The target is a chitin-binding type-4 domain-containing protein from Agaricomycetes.

Target sequence: MFTKCFLITALAAIGASAHGVVTTPTPRGTGSTHKAACGAAVAKKLTDDLTGPIENSLAVVDSSTTDACNLLQCRGFTYADNKAKVQTYSVGDVVDFEIDLVAHHTGYANVSVIDLASNTAIERLFTWPVYADSTLGPSKWPKNDTEFSVTIPDVSSECATAGACAIQWFWYATENSQTYESCVDFVIG

Starting nanobody, numbered sequentially like the target: QVQLVESGGGVVQAGGSLRLSCAASGSIFEIIAMAWYRQAPGNVRRLVAAIVTNDGTTNYEDSVRGRFTISRDNAENTVSLQMNSLKPEDTAIYYCNVYPLLSSGGLGYESWGQGTQVTVSS

Predicted starting complex, target first:
């Protein structure tokens, strides 16, 4: 039972923030490539609060922020910094996800296999037309907002090389116009 | 697909002003942020200014702060960059960039237009 989520929701309403991150499987994090591409201020903002929206980093961009900083893919976190976290899956594997959903602001969400070179979804694995519904109290929060499983589809031709694909959890909190992303690197093996 | 068209570049003497404009179009549900970058010869594109849609926060790289102003017209999905007190070091190709949500859901590509040349003569 997340007894403190109710208090965080009240504070987030004043601050206009919704917060969330994938905790399982192990998601991408920052590193030297991220810092070089995005600049120190952006990298620090995105690392100091892994649950925060990508819009917060836009307030601290500067001339160290280069065109290699792709905030719309995995918060700008890179495969190069996360090679040790690549999961090896087989087609048909059932993968359990856990989300730390710190504040509830109504929006929509999905989980997709992303082609990292083109930044496009090649398979939609899970969809929430309504996600983090702020009109519900904690006793009524759907369990599958924070605990769910996906089945690895046959993406063996697209995802046979580490660094080609990731699984991205995407949430747009329509209520406060904020964007959340976490990525899990994987390869079909 | 998001399409970006930059305009307003030109040749101007030091101390002068230019106003750049960028229009975004395509299957866009909402734009999260808009930005201007510039590319000097032999360099990567680097951020000049950004505006965040949800709270209107603006940010500027240090050398343009106080001289450049980024603004957005929500009704037309356009972003402008007013450039005053121009210096020769501002000479670059200027590109706009947007962070779009697509009408089909999810985030769009980070897109670049062709850019607009700004040349500041001494």
């Amino acid at each position: 039972m997340f007894t403190k989520c109710f208090l965080i929701t009240a504070l987030a309403a004043i601050g206009a923030s919704a917060h969330g991150v994938v905790t399982t499987p192990t998601p991408r994090g920052t590193g030297s490539t991220h810092k070089a591409a995005c600049g120190a201020a952006v990298a620090k903002k995105l690392t100091d609060d892994l649950t925060g929206p990508i819009e917060n980093s836009l307030a601290v961009v500067d001339s160290s922020t280069t065109d290699a900083c792709n905030l719309l893919q995995c918060r700008g976190f890179t495969y190069a910094d996360n090679k040790a976290k690549v999961q090896t899956y087989s087609v048909g594997d059932v993968v359990d996800f856990e989300i730390d959903l710190v504040a509830h602001h109504t929006g929509y969400a999905n989980v997709s296999v992303i082609d990292l070179a083109s930044n496009t979804a090649i398979e939609r694995l899970f969809t929430w037309p309504v996600y983090a519904d702020s009109t519900l109290g904690p006793s009524k929060w759907p369990k599958n907002d924070t605990e769910f499983s996906v089945t690895i589809p046959d993406v063996s031709s697209e995802c046979a090389t580490a660094g080609a694909c990731a699984i991205q959890w995407f949430w747009y909190a329509t209520e406060n116009s904020q964007t959340y992303e976490s990525c899990v690197d994987f390869v079909i093996g | 697909q998001v399409q970006l068209v930059e305009s307003g570049g030109g040749v101007v003497q030091a101390g002068g002003s230019l106003r750049l404009s960028c229009a975004a179009s395509g299957s866009i549900f909402e734009i999260i942020a808009m930005a201007w970058y510039r590319q000097a010869p032999g360099n990567v594109r680097r951020l000049v200014a950004a505006i965040v849609t949800n709270d209107g926060t603006t940010n500027y790289e240090d050398s343009v702060r106080g001289r450049f102003t980024i603004s957005r017209d929500n009704a037309e999905n356009t972003v402008s960059l007013q450039m005053n007190s121009l210096k020769p070091e501002d000479t670059a190709i200027y590109y706009c960039n947007v962070y779009p949500l697509l009408s089909s859901g999810g985030l769009g590509y980070e897109s670049w237009g062709q850019g607009t040349q700004v040349t500041v003569s001494s």

All structures and changes in binding described here are computed, not measured.

Is the nanobody a worse binder after p.Ile32His and p.Leu107Lys? Yes, it is predicted to bind far worse. In the starting design, Ile32 in CDR1 rests against target Glu55, and Leu107 in CDR3 against target Leu72, Phe170 and Glu181. The variant cannot be placed reliably on the target. A charge beside leucine and phenylalanine may be costly, although the histidine could share the blame.

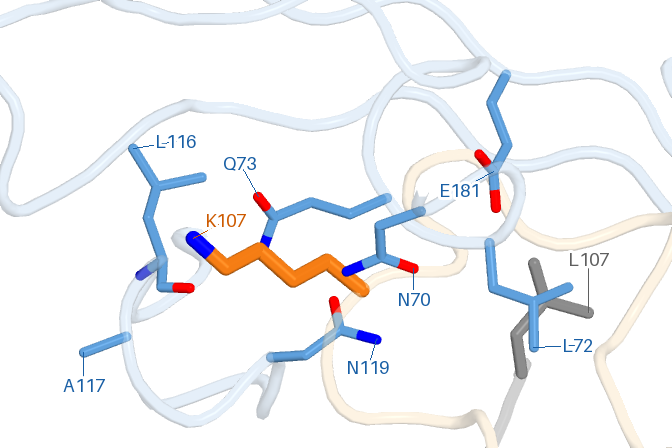
Close-up of p.Leu107Lys laid onto the earlier pose near target Leu72 and Glu181, with the old side chain gray, the new one orange and target residues blue. In every panel, a dashed line is a polar contact in that particular model; some don't hold up in repeat predictions, and the text doesn't count them.

Should you prioritize p.Asn59Ser with p.Gly106Arg? No, predicted binding falls sharply. Binder Asn59, in CDR2, hydrogen-bonds to the backbone of target Ala59 and Val61, while Gly106 in CDR3 grazes target Tyr108 and Phe170. No trustworthy pose emerges, so we can only infer that serine is too short for those bonds or that arginine crowds the loop.

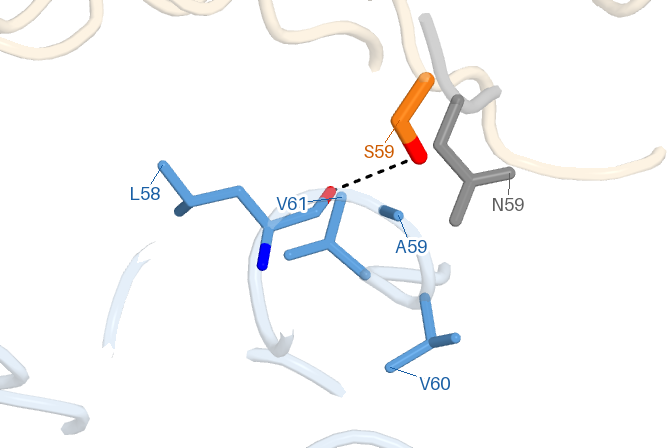
Close-up of p.Asn59Ser with target Leu58, Ala59, Val60 and Val61.

If the running best, still the starting design, acquires p.Ala33Ser and p.Glu110Gln, which way does binding move? Upward, by a large predicted margin. In CDR1, Ser33 lies against target Leu58 just as alanine does. In CDR3, Glu110 hardly reaches target Asn70, whereas Gln110 packs against it and hydrogen-bonds to the backbone of target Cys69. An amide can donate a hydrogen bond, unlike a carboxylate, and brings no negative charge near target Asp67. That is a plausible explanation, though neither mutation is tested alone.

Elsewhere, binder Phe29, Ile32 and Asn54 gain packing with target Tyr172, Leu58 and Glu55, respectively. The losses include binder Glu30's hydrogen bond to target Tyr172 and binder Arg45's salt bridge to target Asp67. Both mutations carry forward.

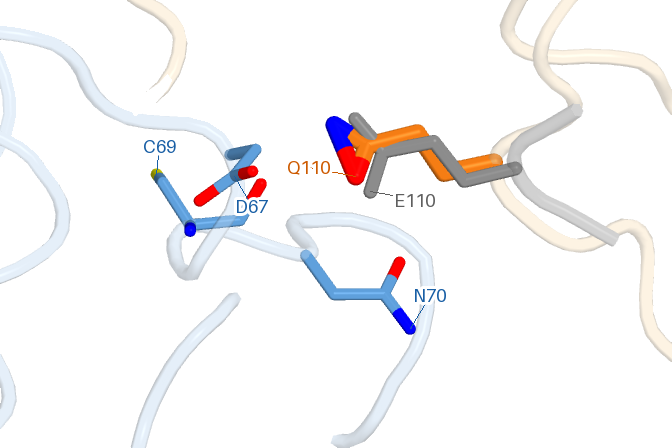
Close-up of p.Glu110Gln with target Asp67, Cys69 and Asn70.

If p.Tyr99Glu and p.Leu101Met go into CDR3, is the complex more or less stable? Much less stable, by prediction, with no dependable pose. Binder Tyr99 packs against target Leu71 and Leu72 and hydrogen-bonds to the backbone of target Cys69 and Leu71. Binder Leu101 meets target Phe170 and Tyr172. Trading a ring for a charge among leucines probably hurts, but methionine's share is unknown.

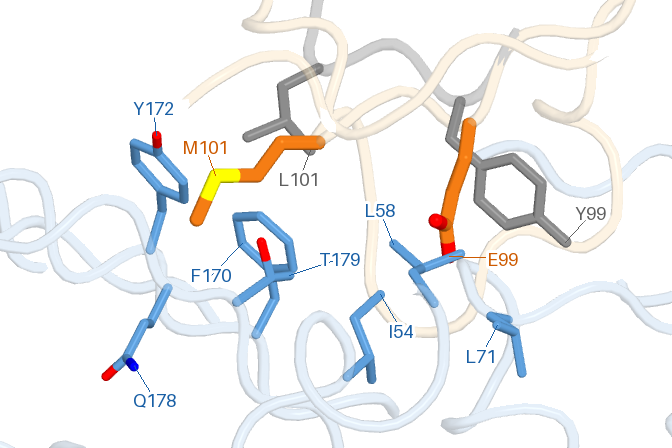
Close-up of p.Tyr99Glu and p.Leu101Met laid onto the earlier pose, with target Leu71, Phe170 and Tyr172.

Might p.Glu30Arg with p.Tyr99Phe make this a weaker binder? Yes, it is computed to be far weaker, and its placement is uncertain. Glu30 in CDR1 only brushes target Tyr172, and arginine reverses its charge. Phenylalanine keeps the ring of binder Tyr99 but lacks its hydroxyl, so it may forfeit the bonds to the target backbone.

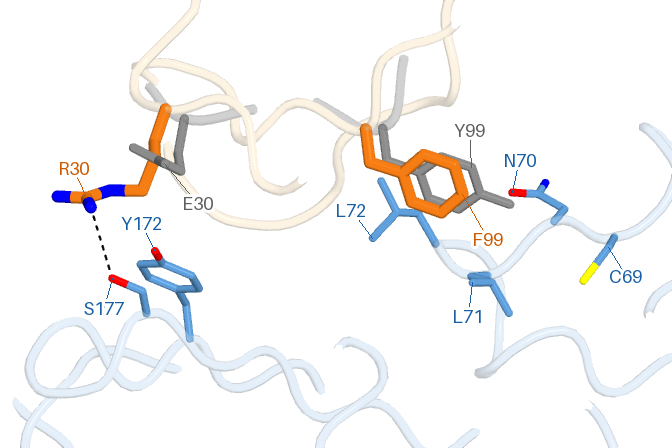
Close-up of p.Tyr99Phe and p.Glu30Arg with target Cys69, Leu71, Leu72 and Tyr172.

Is the binder worse than the running best after p.Ile32Gly and p.Gln110Arg? Yes, modelled binding is far worse, and no clear pose is found. Binder Ile32 now sits against target Ile54 and Leu58, and glycine has no side chain to cover them. Arginine may also be too long to reproduce binder Gln110's fit at target Cys69 and Asn70.

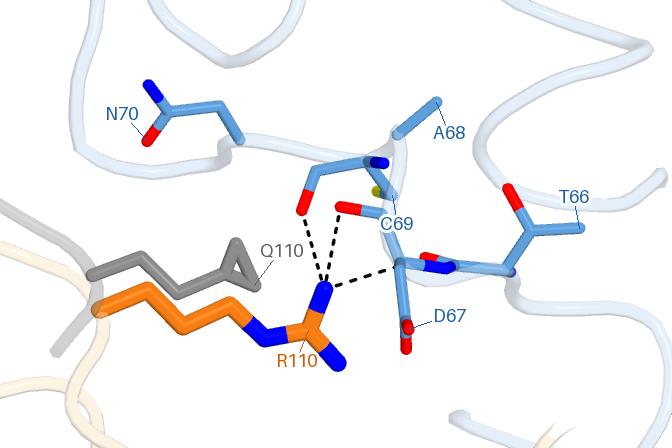
Close-up of p.Gln110Arg with target Asp67, Cys69 and Asn70.

Do p.Thr57Ser and p.Ser104Arg deserve priority when choosing binders to make? No, predicted binding falls. In CDR3, Ser104 skims target Arg124, whereas Arg104 packs against target Tyr108 and hydrogen-bonds to it through the binder backbone. In CDR2, however, Ser57 lacks threonine's methyl group and nearly loses touch with target Ala59, and binder Asn59 loses its bond to that residue's backbone. The losses in CDR2 may outweigh the new contacts.

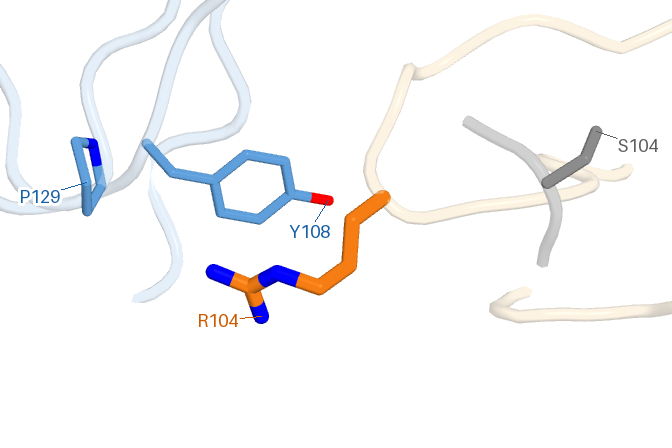
Close-up of p.Ser104Arg with target Tyr108 and Pro129, the old binder laid onto the new pose.

Where would binding move if the running best acquired p.Ser33Asp and p.Leu101Tyr? Steeply downward, the prediction says, leaving no reliable structure to inspect. Aspartate would put a charge where binder Ser33 meets the hydrophobic target Leu58. Tyrosine may be too bulky for binder Leu101's place against target Phe170 and Tyr172. Either could be enough.

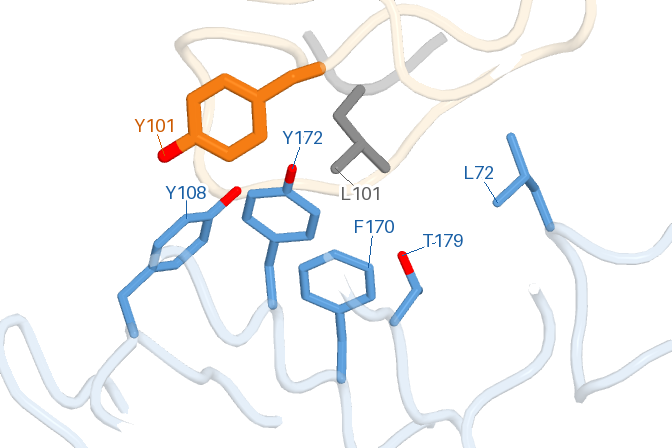
Close-up of p.Leu101Tyr with target Leu72, Phe170 and Tyr172.

Would p.Asn54Leu and p.Tyr99Phe leave the complex more or less stable? Far less stable in the model, which settles on no convincing pose. Asn54 in CDR2 lies against target Glu55, a charged neighbour that may suit leucine poorly. This is also the second poor result without binder Tyr99's hydroxyl, which raises suspicion without isolating the cause.

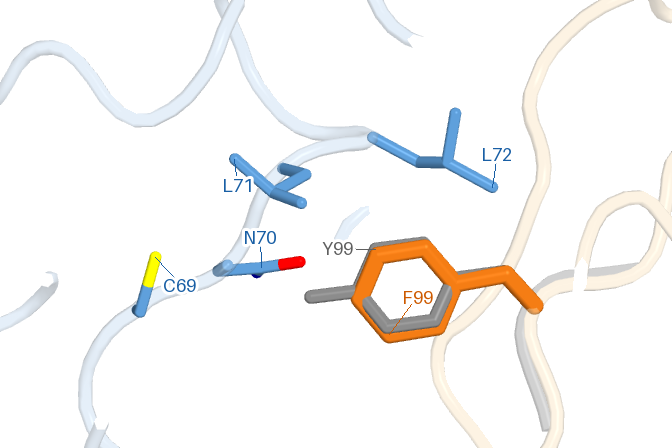
Close-up of p.Tyr99Phe with target Cys69, Asn70, Leu71 and Leu72.

Can you tell whether p.Gly106Ala and p.Gln110Glu weaken the binder? They are predicted to weaken it greatly, with its position left unresolved. Binder Gly106 now makes only glancing contact with target Arg124, but glycine allows backbone shapes that alanine resists. Restoring glutamate removes the amide with which binder Gln110 presumably bonds to target Cys69, so the result agrees with the earlier gain.

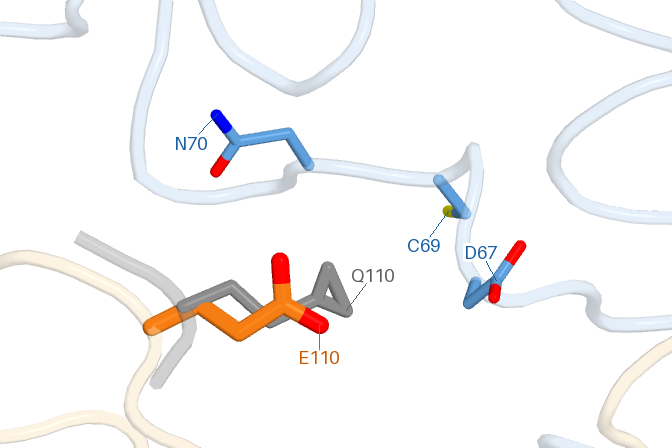
Close-up of p.Gln110Glu with target Asp67, Cys69 and Asn70.

Does the nanobody bind worse than the running best after p.Gly108Phe and p.Gln110Val? Yes, far worse by prediction. Gly108 in CDR3 grazes target Leu72 and Asn119, and the much larger phenylalanine merely brushes Asn119. Binder Val110 makes no steady contact, giving up target Cys69 and Asn70. Binder Phe29, Ile32 and Ser33 all lose packing too. The hydrogen bond from binder Glu30 and the salt bridge from binder Arg45 return, apparently without compensating.

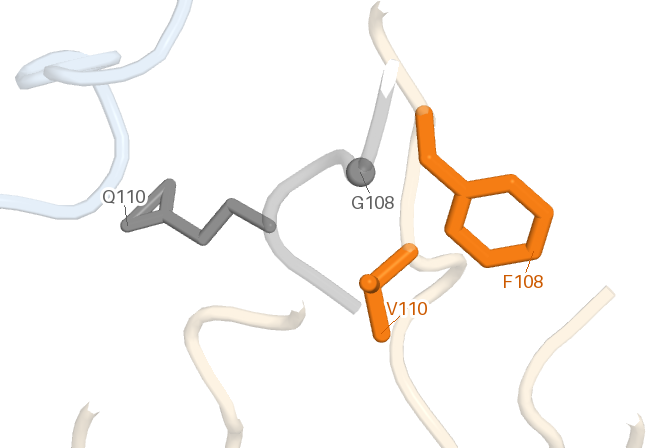
Close-up of p.Gln110Val and p.Gly108Phe, the old binder laid onto the new pose.

Should p.Tyr99Phe with p.Leu101Val be high on your list? No, computed binding drops heavily, and the variant finds no secure placement. Valine shortens the binder side chain that reaches target Phe170 and Tyr172. Phenylalanine has now fared badly with three different partners, which suggests that binder Tyr99 needs its hydroxyl and leaves valine's own effect open.

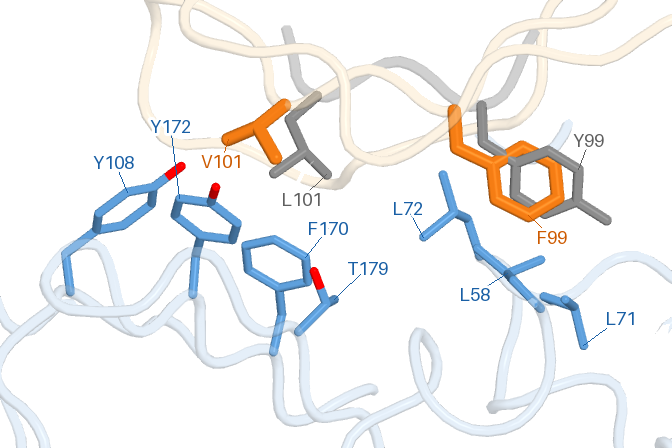
Close-up of p.Tyr99Phe and p.Leu101Val with target Leu71, Leu72, Phe170 and Tyr172.

Suppose the running best acquires p.Val52Ile and p.Leu107Ile: which direction does binding take? Strongly upward, according to the prediction. In CDR2, Val52 contacts target Leu58, while isoleucine, one carbon larger, spans Glu55, Leu58 and Ala59 on the target helix. Binder Leu107, by now against target Ile114 and Thr120, gives way to an isoleucine that meets target Phe170.

Binder Glu30 and Asn59 gain packing, and binder Arg45 adds a backbone hydrogen bond to target Asp67, while binder Thr57 and Tyr109 lose packing. Both mutations keep hydrophobic character, so a better match of shape is the likely reason. Both are kept.

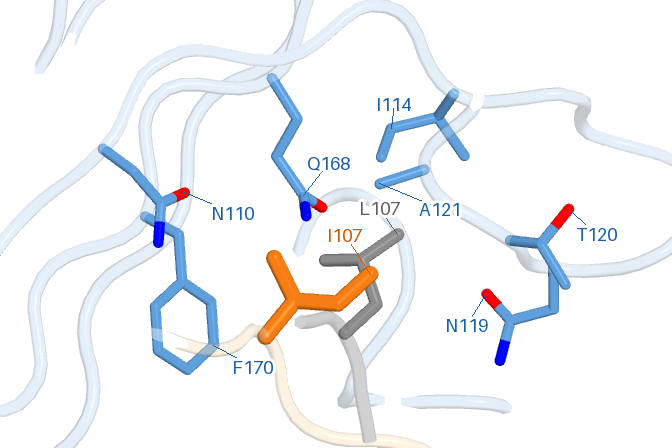
Close-up of p.Leu107Ile with target Ile114, Thr120, Ala121 and Phe170.

With p.Pro100Ala and p.Leu101Ile in CDR3, is the complex more or less stable? It is predicted to be more stable. Binder residue 100 only grazes target Leu72 either way, and binder Ile101 meets target Phe170 and Tyr172 as leucine does. The contacts do not explain the gain, though releasing proline's backbone constraint might let the loop settle. This pair joins the running best.

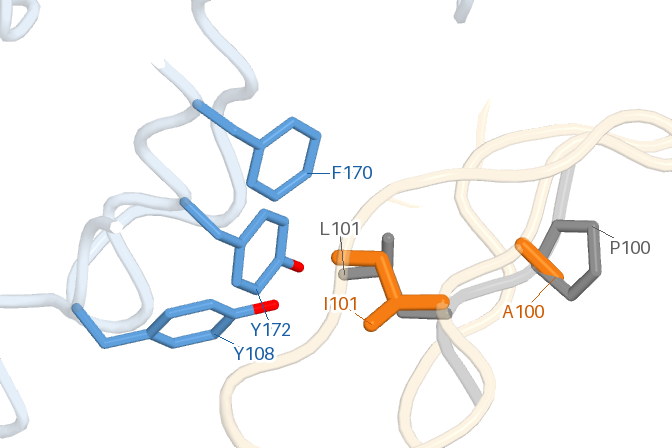
Close-up of p.Leu101Ile and p.Pro100Ala with target Tyr108, Phe170 and Tyr172.

Might p.Tyr99Arg and p.Gly108Ile make for a weaker binder? Yes, one expected to be much weaker. Where glycine makes only faint contact, binder Ile108 packs against target Leu72, Phe170 and Thr179, and its backbone bonds to target Asn119. Binder Arg99 still touches target Leu58 and Leu72, but loses tyrosine's packing with target Leu71 and its bonds to the target backbone.

Binder Ile107 and Gln110 gain packing, while binder Ile32 parts from target Leu72, and framework Tyr37 and Val44 from target Thr66. This step suggests that extra packing cannot replace the tyrosine's anchoring.

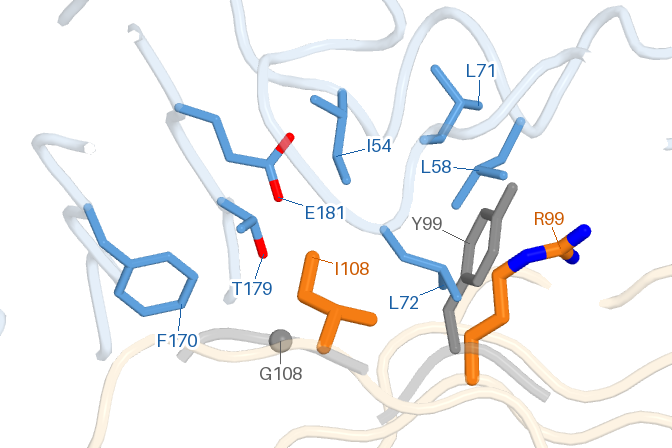
Close-up of p.Gly108Ile and p.Tyr99Arg with target Leu58, Leu71, Leu72, Phe170 and Thr179.

Is the binder any worse after p.Ile32Thr and p.Tyr109Thr? No, it is predicted to bind about the same, so the running best stands. Binder Thr32, branched like isoleucine, keeps contact with target Glu55 but not Leu72. Residue 109 in CDR3 only skims target Leu72 and Asn119 in either form, so its ring seems dispensable. Binder Tyr99 picks up a contact with target Asn70.

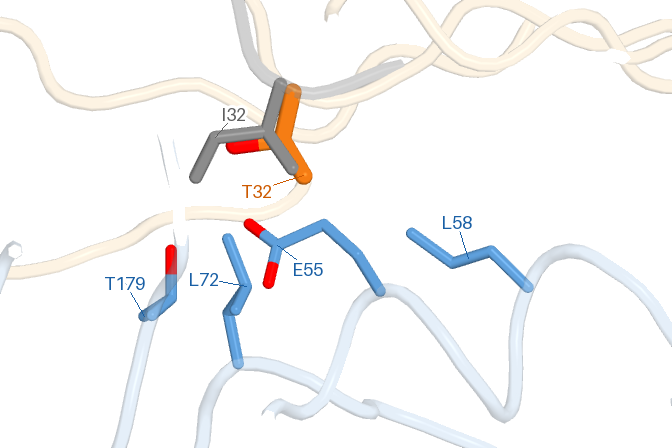
Close-up of p.Ile32Thr with target Glu55, Leu58 and Leu72.

Should you prioritize p.Asn54Thr and p.Ile107Val? There is no particular reason to, as predicted binding is essentially unchanged, and neither is kept. Binder residue 54 rests against target Ser177 as either asparagine or threonine. Binder Val107 retains target Phe170 and adds Ala121, so a smaller branched hydrophobic side chain appears to serve as well.

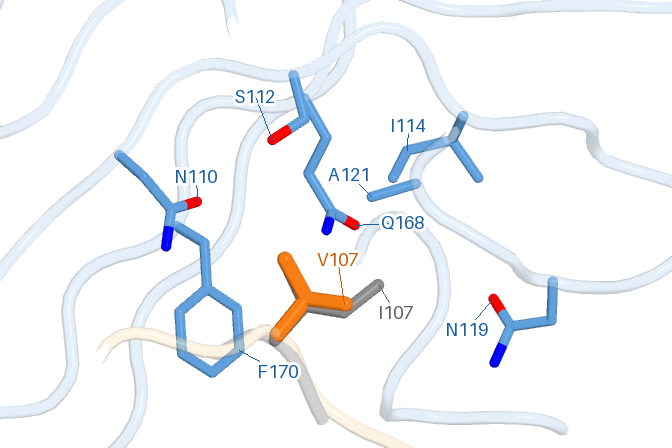
Close-up of p.Ile107Val with target Ile114, Ala121 and Phe170.

The best design overall carries p.Ala33Ser, p.Val52Ile, p.Pro100Ala, p.Leu101Ile, p.Leu107Ile and p.Glu110Gln. It is predicted to bind far better than the start, with a confidently modelled interface.

Final sequence: QVQLVESGGGVVQAGGSLRLSCAASGSIFEIISMAWYRQAPGNVRRLVAAIITNDGTTNYEDSVRGRFTISRDNAENTVSLQMNSLKPEDTAIYYCNVYAILSSGGIGYQSWGQGTQVTVSS

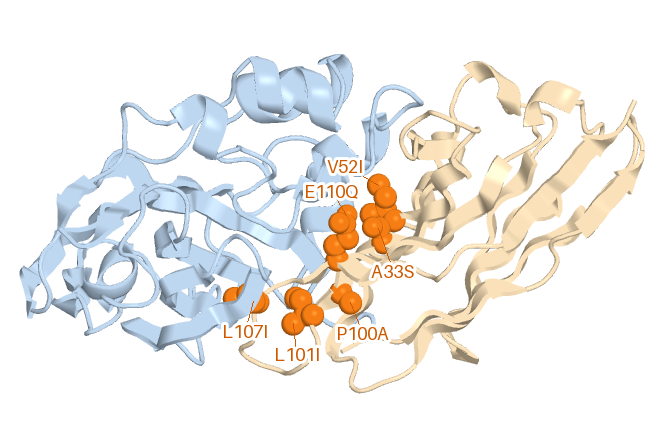
The whole final complex, with the target pale blue, the binder pale orange and side chains that differ from the start as orange spheres.

Against this target, the predictions favor tyrosine at binder position 99, packing among target Leu58, Leu71 and Leu72 and bonding to the backbone of target Cys69 and Leu71. They favor branched hydrophobic side chains around it: isoleucine at 52 on the target helix, isoleucine at 101 against target Phe170 and Tyr172, and isoleucine or valine at 107 against that same Phe170. Neutral amides suit binder position 59, by the backbone of target Ala59 and Val61, and position 110, by target Asn70. The framework also carries much of the interface, with binder Tyr37, Val44 to Leu47, Glu61 and Trp112 lying along the target loop from Val61 to Asp67, although no step tests them.

Because mutations come in pairs, the warnings are inferences. The predictions disfavor replacing binder Tyr99 or Gln110, putting charges at binder positions 33 and 107, stripping the side chain from 32, and enlarging the glycines at 106 and 108. They tolerate threonine at 32, 54 and 109, and on the whole they favor modest changes of shape that keep the hydrogen bonds to the target backbone.